# Editing a minibinder against octanoyltransferase

A tryptophan sat in a loop of the target, octanoyltransferase, just past two arginines and a short strand. Nearby were leucines on a helix and loops carrying glycines and charged residues. A 94-residue minibinder faced this site. All structures and binding outcomes here were computed, not measured.

Target sequence: MVNRTAIIKQPDNISCFNDVYKLQKEYQEALILDNSNPDFIWIGEHQLCYTLGRGSNYDNLLFSLNDEKYDVFKIDRGGEVTCHMPGQLVTYLILDLKNFNKDLNWYLRKIEKIIIKILGNFNIDCHLKKGFTGVWIENKKIASIGIGCRRWITINGFSINFNCELENFNKIVPCGIENCLMANMIDYNKNLNIKEVKKIVKKIIQEEFNFDFVSK

Starting binder: MRVSMRRDPEDPSKYEIKLLADADTDMPAAAEAFDRADDLVDEFGREYGIVRRELFAGKDEDGEPVIVAEVSVIVTGNPELAERVRELLEEIAQ

Co-folded model of the target and the binder:
Amino acid sequence: MVNRTAIIKQPDNISCFNDVYKLQKEYQEALILDNSNPDFIWIGEHQLCYTLGRGSNYDNLLFSLNDEKYDVFKIDRGGEVTCHMPGQLVTYLILDLKNFNKDLNWYLRKIEKIIIKILGNFNIDCHLKKGFTGVWIENKKIASIGIGCRRWITINGFSINFNCELENFNKIVPCGIENCLMANMIDYNKNLNIKEVKKIVKKIIQEEFNFDFVSK
Amino acid sequence: MRVSMRRDPEDPSKYEIKLLADADTDMPAAAEAFDRADDLVDEFGREYGIVRRELFAGKDEDGEPVIVAEVSVIVTGNPELAERVRELLEEIAQ
């Protein structure tokens, strides 16, 4: 059994999207240059912002790009437009897949499994919906997946809606799906604490990838 | 695996050339192809190329396989280079 070293950061404060995106790129580039560098995991929350993946259509934004109250970022990931906001727990994984499996379908399946295990820890029975991305409960999306990869080093990851102001999703056509309903964890388990959810996210990622988390 | 090329509708000087794998693609064979595509992107520089992988499993609302991985190369202001990149990605896709 071989454990990989990973650095983990779990800020308690809401983080600026651009600062964390820059940090992801720095860890990704370090791994591309020298795979003896550690993998990197980030678990936290962002201020309200909207992100556009490659192949995104600006028509999926239901507001003007000139409206200064909306932060919009175009980034390297699959998928269409989505948003981040306080109450959404975001997990970024910067992993060298050459040490696991050079198979992006395998990686997507692994991420889906991780999300289902996280939610199951809180008695939230969720499922995959054929033909659609993410993880679902009933007909509502509770977790979104948006991953990228260069030289087999991943970037971005997934988000789980904990206690989001879901009306923010009404400003976009998420994943190109009109009338996509979104869900929060707290609607299915009222007494959850986001810090406990963060602990479970860390635990399940550690188990699924056999990480030894380190302090730098 | 297949290749597509299109002009950016918002900036017609930009060409986006993609090497695509869907849910039915043999991923070990695709891994070698993606390694070769990454080499191609690095040859033309990051300013002209971006590697993206899109991971969505299953089928869309029409029952068509969803693209699960892609490499995208952006070529700006150079239609001859865009065509050459398309040809090189076609060779990789075979």

Initially, the binder's first helix lay against target R151 and W152, while its third strand reached target R54, L104 and I147. Each variant was built from the working design, the best so far, and compared with it. Residues belong to the binder unless marked as the target's.

## R53Q and L55I

This variant was predicted to engage the target about as strongly as the starting design. On the third strand, R53 had only grazed the target, whereas Q53 hydrogen-bonded to the backbone of target R54 in a shifted pose. I55 kept leucine's hydrophobic partners, target L104, L108 and I147. Neither edit was kept.

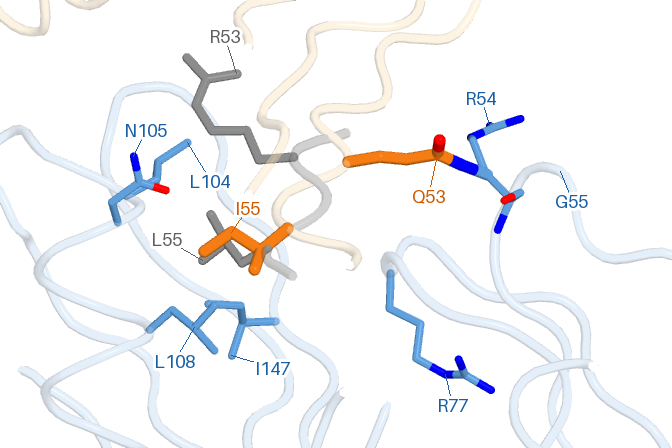
R53Q and L55I near target R54, L104 and I147, with old side chains gray, new ones orange and target residues blue. Each close-up shows one of several predicted models, with close polar atoms joined by dashes; a bond that most other predictions lack is treated as absent in the text.

## F34L, D38N and R52H

Predicted affinity stayed about level. The pose shifted, but helix positions 34 and 38 still touched target W152 and R151, respectively. H52 removed a positive charge beside target R54 while losing most of arginine's packing, perhaps an even trade. The starting design remained.

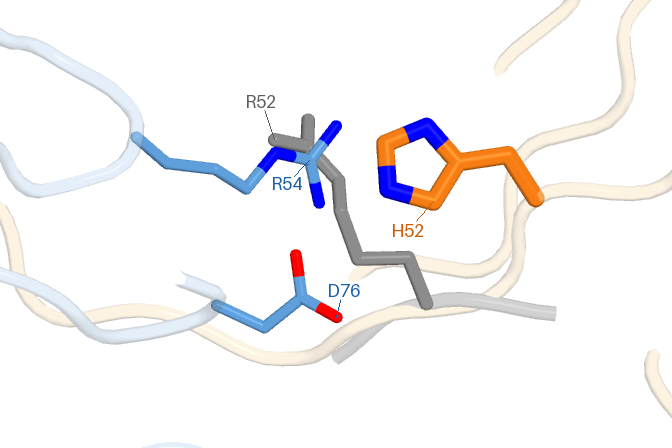
R52H near target R54 and D76, with the old binder laid onto the new pose.

## E10L, A31Y and R53Y

When these edits were modeled, the complex was greatly stabilized. In a shifted pose, Y53 nestled against target L104, C149 and W152 and formed a backbone hydrogen bond with target C149, as paired strands do. On the helix, Y31 touched target W152, as alanine had, while loop residue 10 lost contact with target Y58.

Filling a hydrophobic patch from position 53 seemed the likeliest explanation, though no edit was isolated. All three entered the working design.

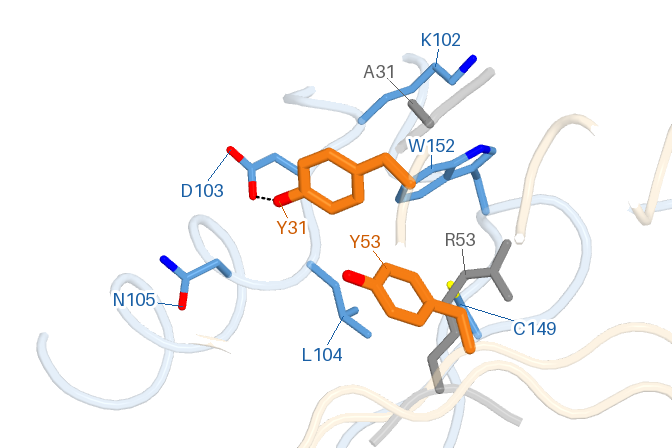
R53Y and A31Y near target L104, C149 and W152.

## V41Q, F56Y and V66W

The predicted interface was far less stable. On the fourth strand, W66 lost valine's backbone hydrogen bond to target G131, possibly because of its bulk. However, helix residue Q41 gained a hydrogen bond to target R151, and Y56 still lay against target G78 and G79. The contacts did not explain so large a loss, and the edits were dropped.

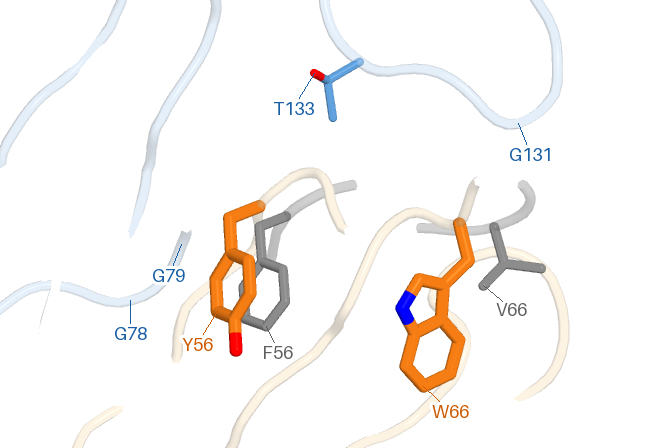
F56Y and V66W near target G78, G79 and G131.

## E16V and D38Q

These edits left predicted binding essentially unchanged. V16, on the second strand, gave up a salt bridge to target R54, and Q38 gave up one to target R151 while still touching it. Neither charge pair appeared essential. The working design stood.

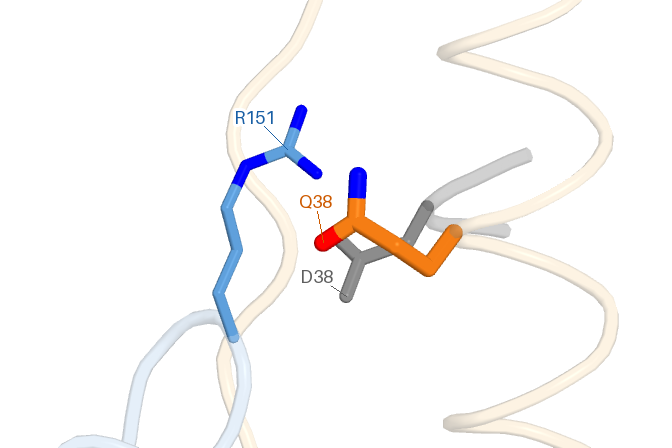
D38Q beside target R151.

## F34L and R46Q

The computed verdict on binding was neutral. The smaller L34 kept target W152 but no longer reached target C149 and R150. In a loop, Q46 shed both arginine's like-charge pairing with target R151 and most of its packing there. Neither edit was retained.

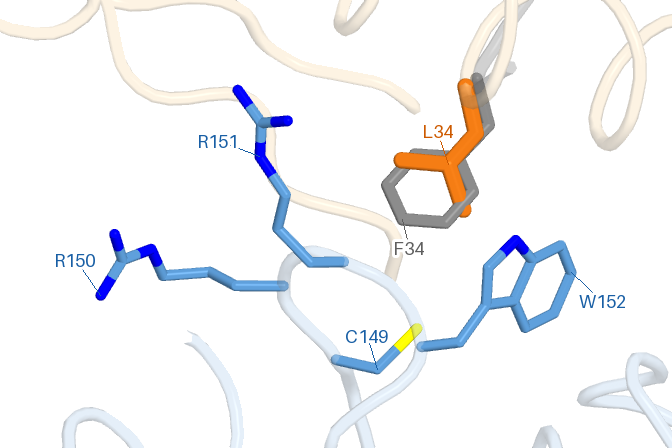
F34L beside target C149, R150, R151 and W152.

## Y31K and V51D

This variant was predicted to engage the target less strongly than the working design. K31 still touched target W152 and added a hydrogen bond to the backbone of target K102. D51, like valine, only skimmed the target. Losing an aromatic ring or placing aspartate in a strand may have hurt, but the contacts did not settle it. Both edits were discarded.

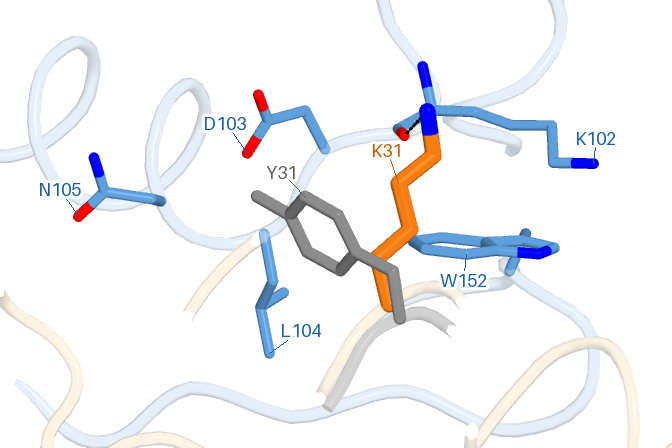
Y31K near target K102 and W152.

## Y53R and L55Y

The result was a large loss of predicted affinity. The binder took a different pose, with R53 touching target R150 instead of target L104, C149 and W152. Y55 found new partners but left target L108 and I147, and both original backbone pairings with the target strand disappeared. Charge at 53, bulk at 55 or both probably disrupted the fit. The working design was unchanged.

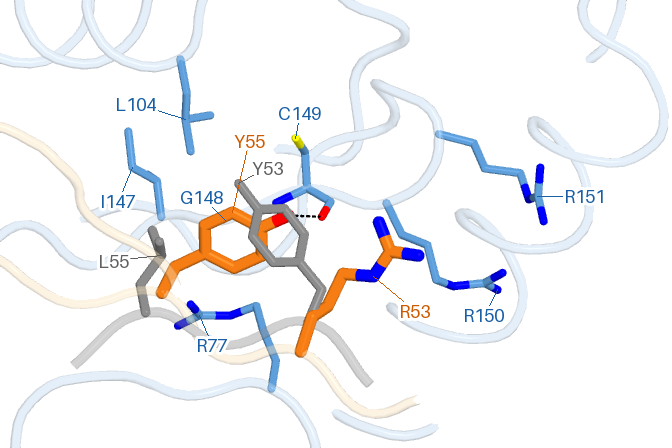
Y53R and L55Y near target L104, I147 and C149, with the old binder laid onto the new pose.

## R52H and V66I

In the model, the complex was about as stable as before. H52 removed the like charge near target R54 but sacrificed a salt bridge to target D76, keeping only its packing against target R150. I66 lost the backbone bond to target G131, suggesting that this bond was dispensable. Neither edit was carried forward.

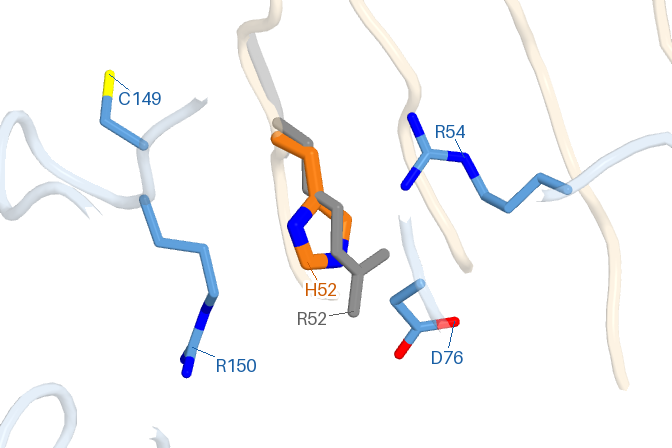
R52H near target R54, D76 and R150.

## D38N and R52H

The interface was predicted to be more stable. This time H52 hydrogen-bonded to target R54 and D76, and a largely neutral histidine may suit that mixed-charge pair better than arginine. N38 lost its salt bridge to target R151 but stayed in contact.

Both edits joined the working design. They had brought no gain alongside F34L in the starting design, so the benefit apparently depended on context.

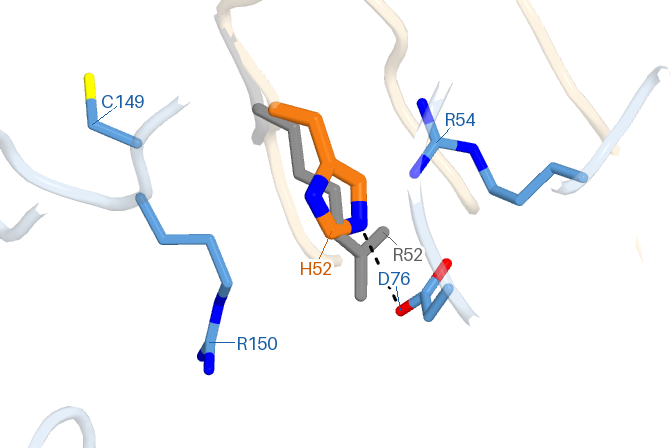
R52H beside target R54, D76, C149 and R150.

## T25A, E54D and L55I

These edits made little difference to predicted binding. Loop position 25 had no lasting target contact either way. D54 preserved glutamate's salt bridge to target R54, and I55 kept the backbone bond to target I147 despite losing packing against target L108 and I147. None was adopted.

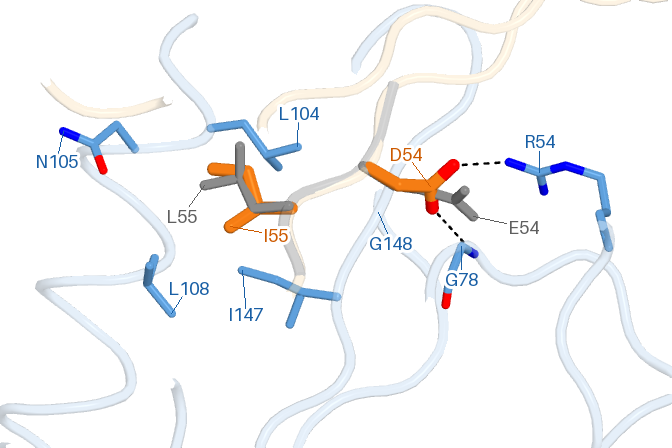
E54D and L55I near target R54, G78, L104 and I147.

## M27T and E54T

The predicted effect on binding was neutral. On the helix, T27 replaced packing against target N105 with a hydrogen bond. T54 lost the salt bridge to target R54, and neighboring L55 lost its backbone bond to target I147. New contacts may have compensated, and the working design stayed.

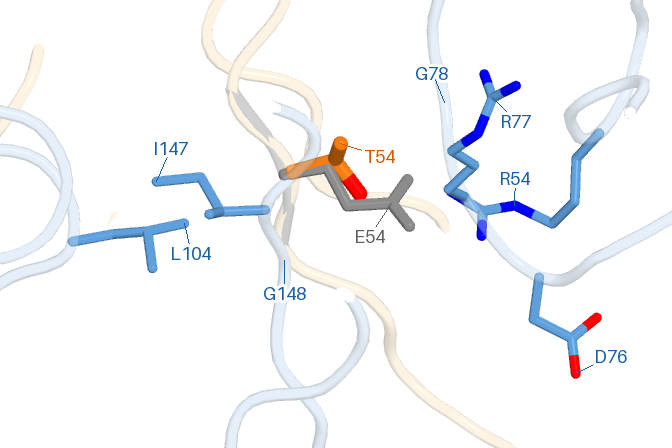
E54T near target R54, G78 and I147.

## N38D and F56D

This variant was expected to bind about as strongly as the working design. D38 restored the salt bridge to target R151, while D56 exchanged ring packing against target G79 for a hydrogen bond to its backbone. Position 56 apparently did not require an aromatic ring. The edits were set aside.

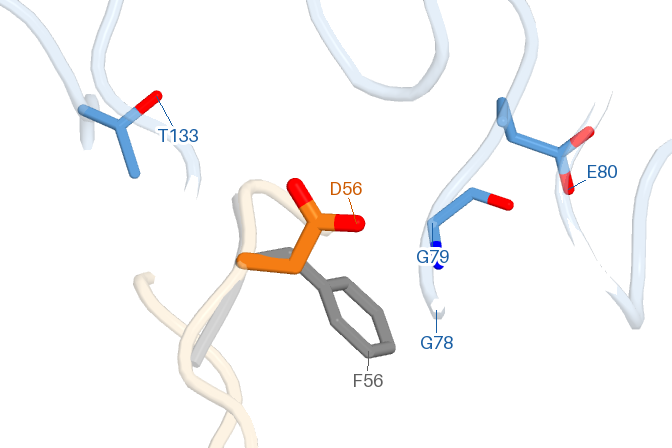
F56D near target G78, G79 and E80.

## Y53L and E54D

Predicted affinity rose slightly. L53 kept tyrosine's contacts with target L104, C149 and W152, including the backbone bond. The shorter D54 still bonded to target R54 and G78, and Y31 gained hydrogen bonds to target D103 and the backbone of target L104. Smaller side chains may have let the binder settle better, though neither edit was tested alone. Both were kept.

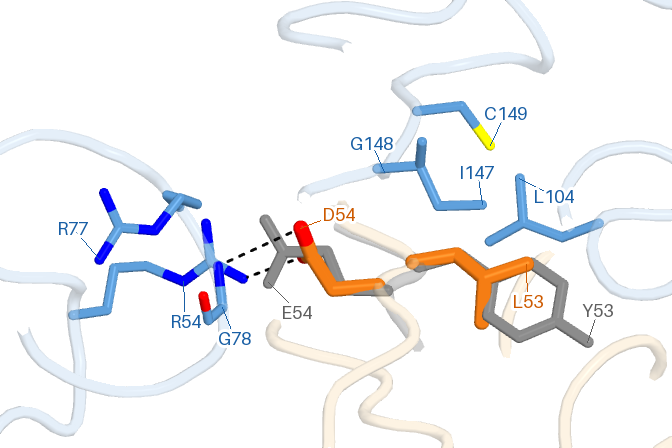
Y53L and E54D near target R54, G78, L104 and C149.

## Y31I and V66I

Modeling these edits left the complex's stability about the same. I31 lost tyrosine's hydrogen bonds but still pressed against target D103 and W152, suggesting that packing mattered more there. Position 66 remained at the fringe, near target G131. Neither edit was kept.

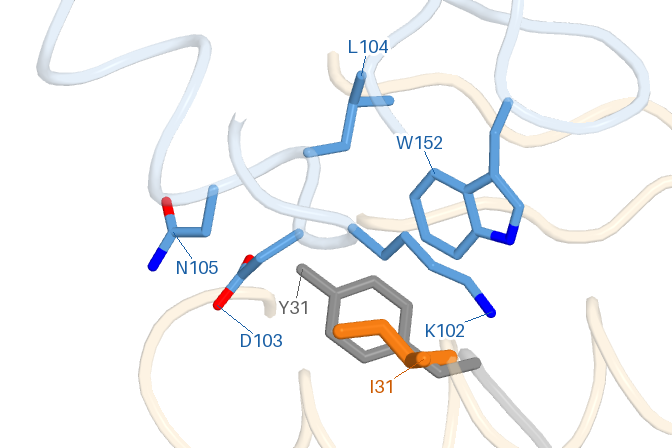
Y31I near target D103 and W152.

## The final design: E10L, A31Y, D38N, R52H, R53L and E54D

The best design overall came from the Y53L and E54D variant, and its predicted binding was far better than the start's.

Final binder: MRVSMRRDPLDPSKYEIKLLADADTDMPAAYEAFDRANDLVDEFGREYGIVHLDLFAGKDEDGEPVIVAEVSVIVTGNPELAERVRELLEEIAQ

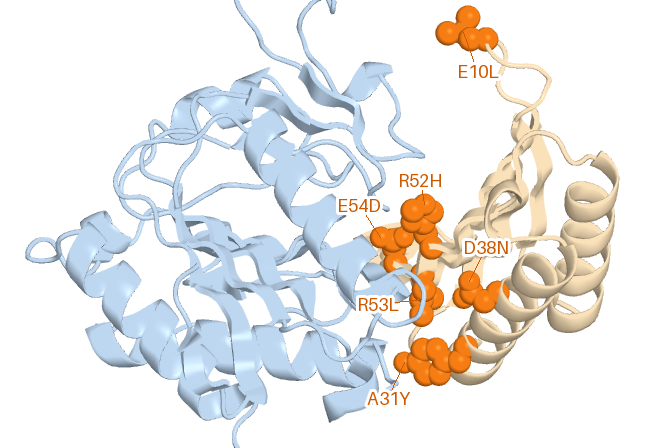
The final complex, with the target pale blue, the binder pale orange and side chains that differ from the start as orange spheres.

## What this target wants from a binder

The predictions favored a strand whose positions 53 and 55 paired with the backbone of target C149 and I147. Leucine or tyrosine suited 53, against target L104 and W152, and leucine or isoleucine suited 55. On the helix, they favored hydrophobic cover for target W152, with tyrosine or isoleucine at 31 and phenylalanine or leucine at 34.

The polar edges were more forgiving. Histidine at 52 with asparagine at 38 helped once the strand was seated, and an acid at 54 matched target R54, although individual salt bridges often seemed replaceable.

The predictions disfavored arginine at 53 with tyrosine at 55, lysine at 31 with aspartate at 51, and the combination of glutamine at 41, tyrosine at 56 and tryptophan at 66. None of these residues was isolated as the cause, but together they cautioned against adding charge to the hydrophobic contacts or bulk where a smaller side chain already fit.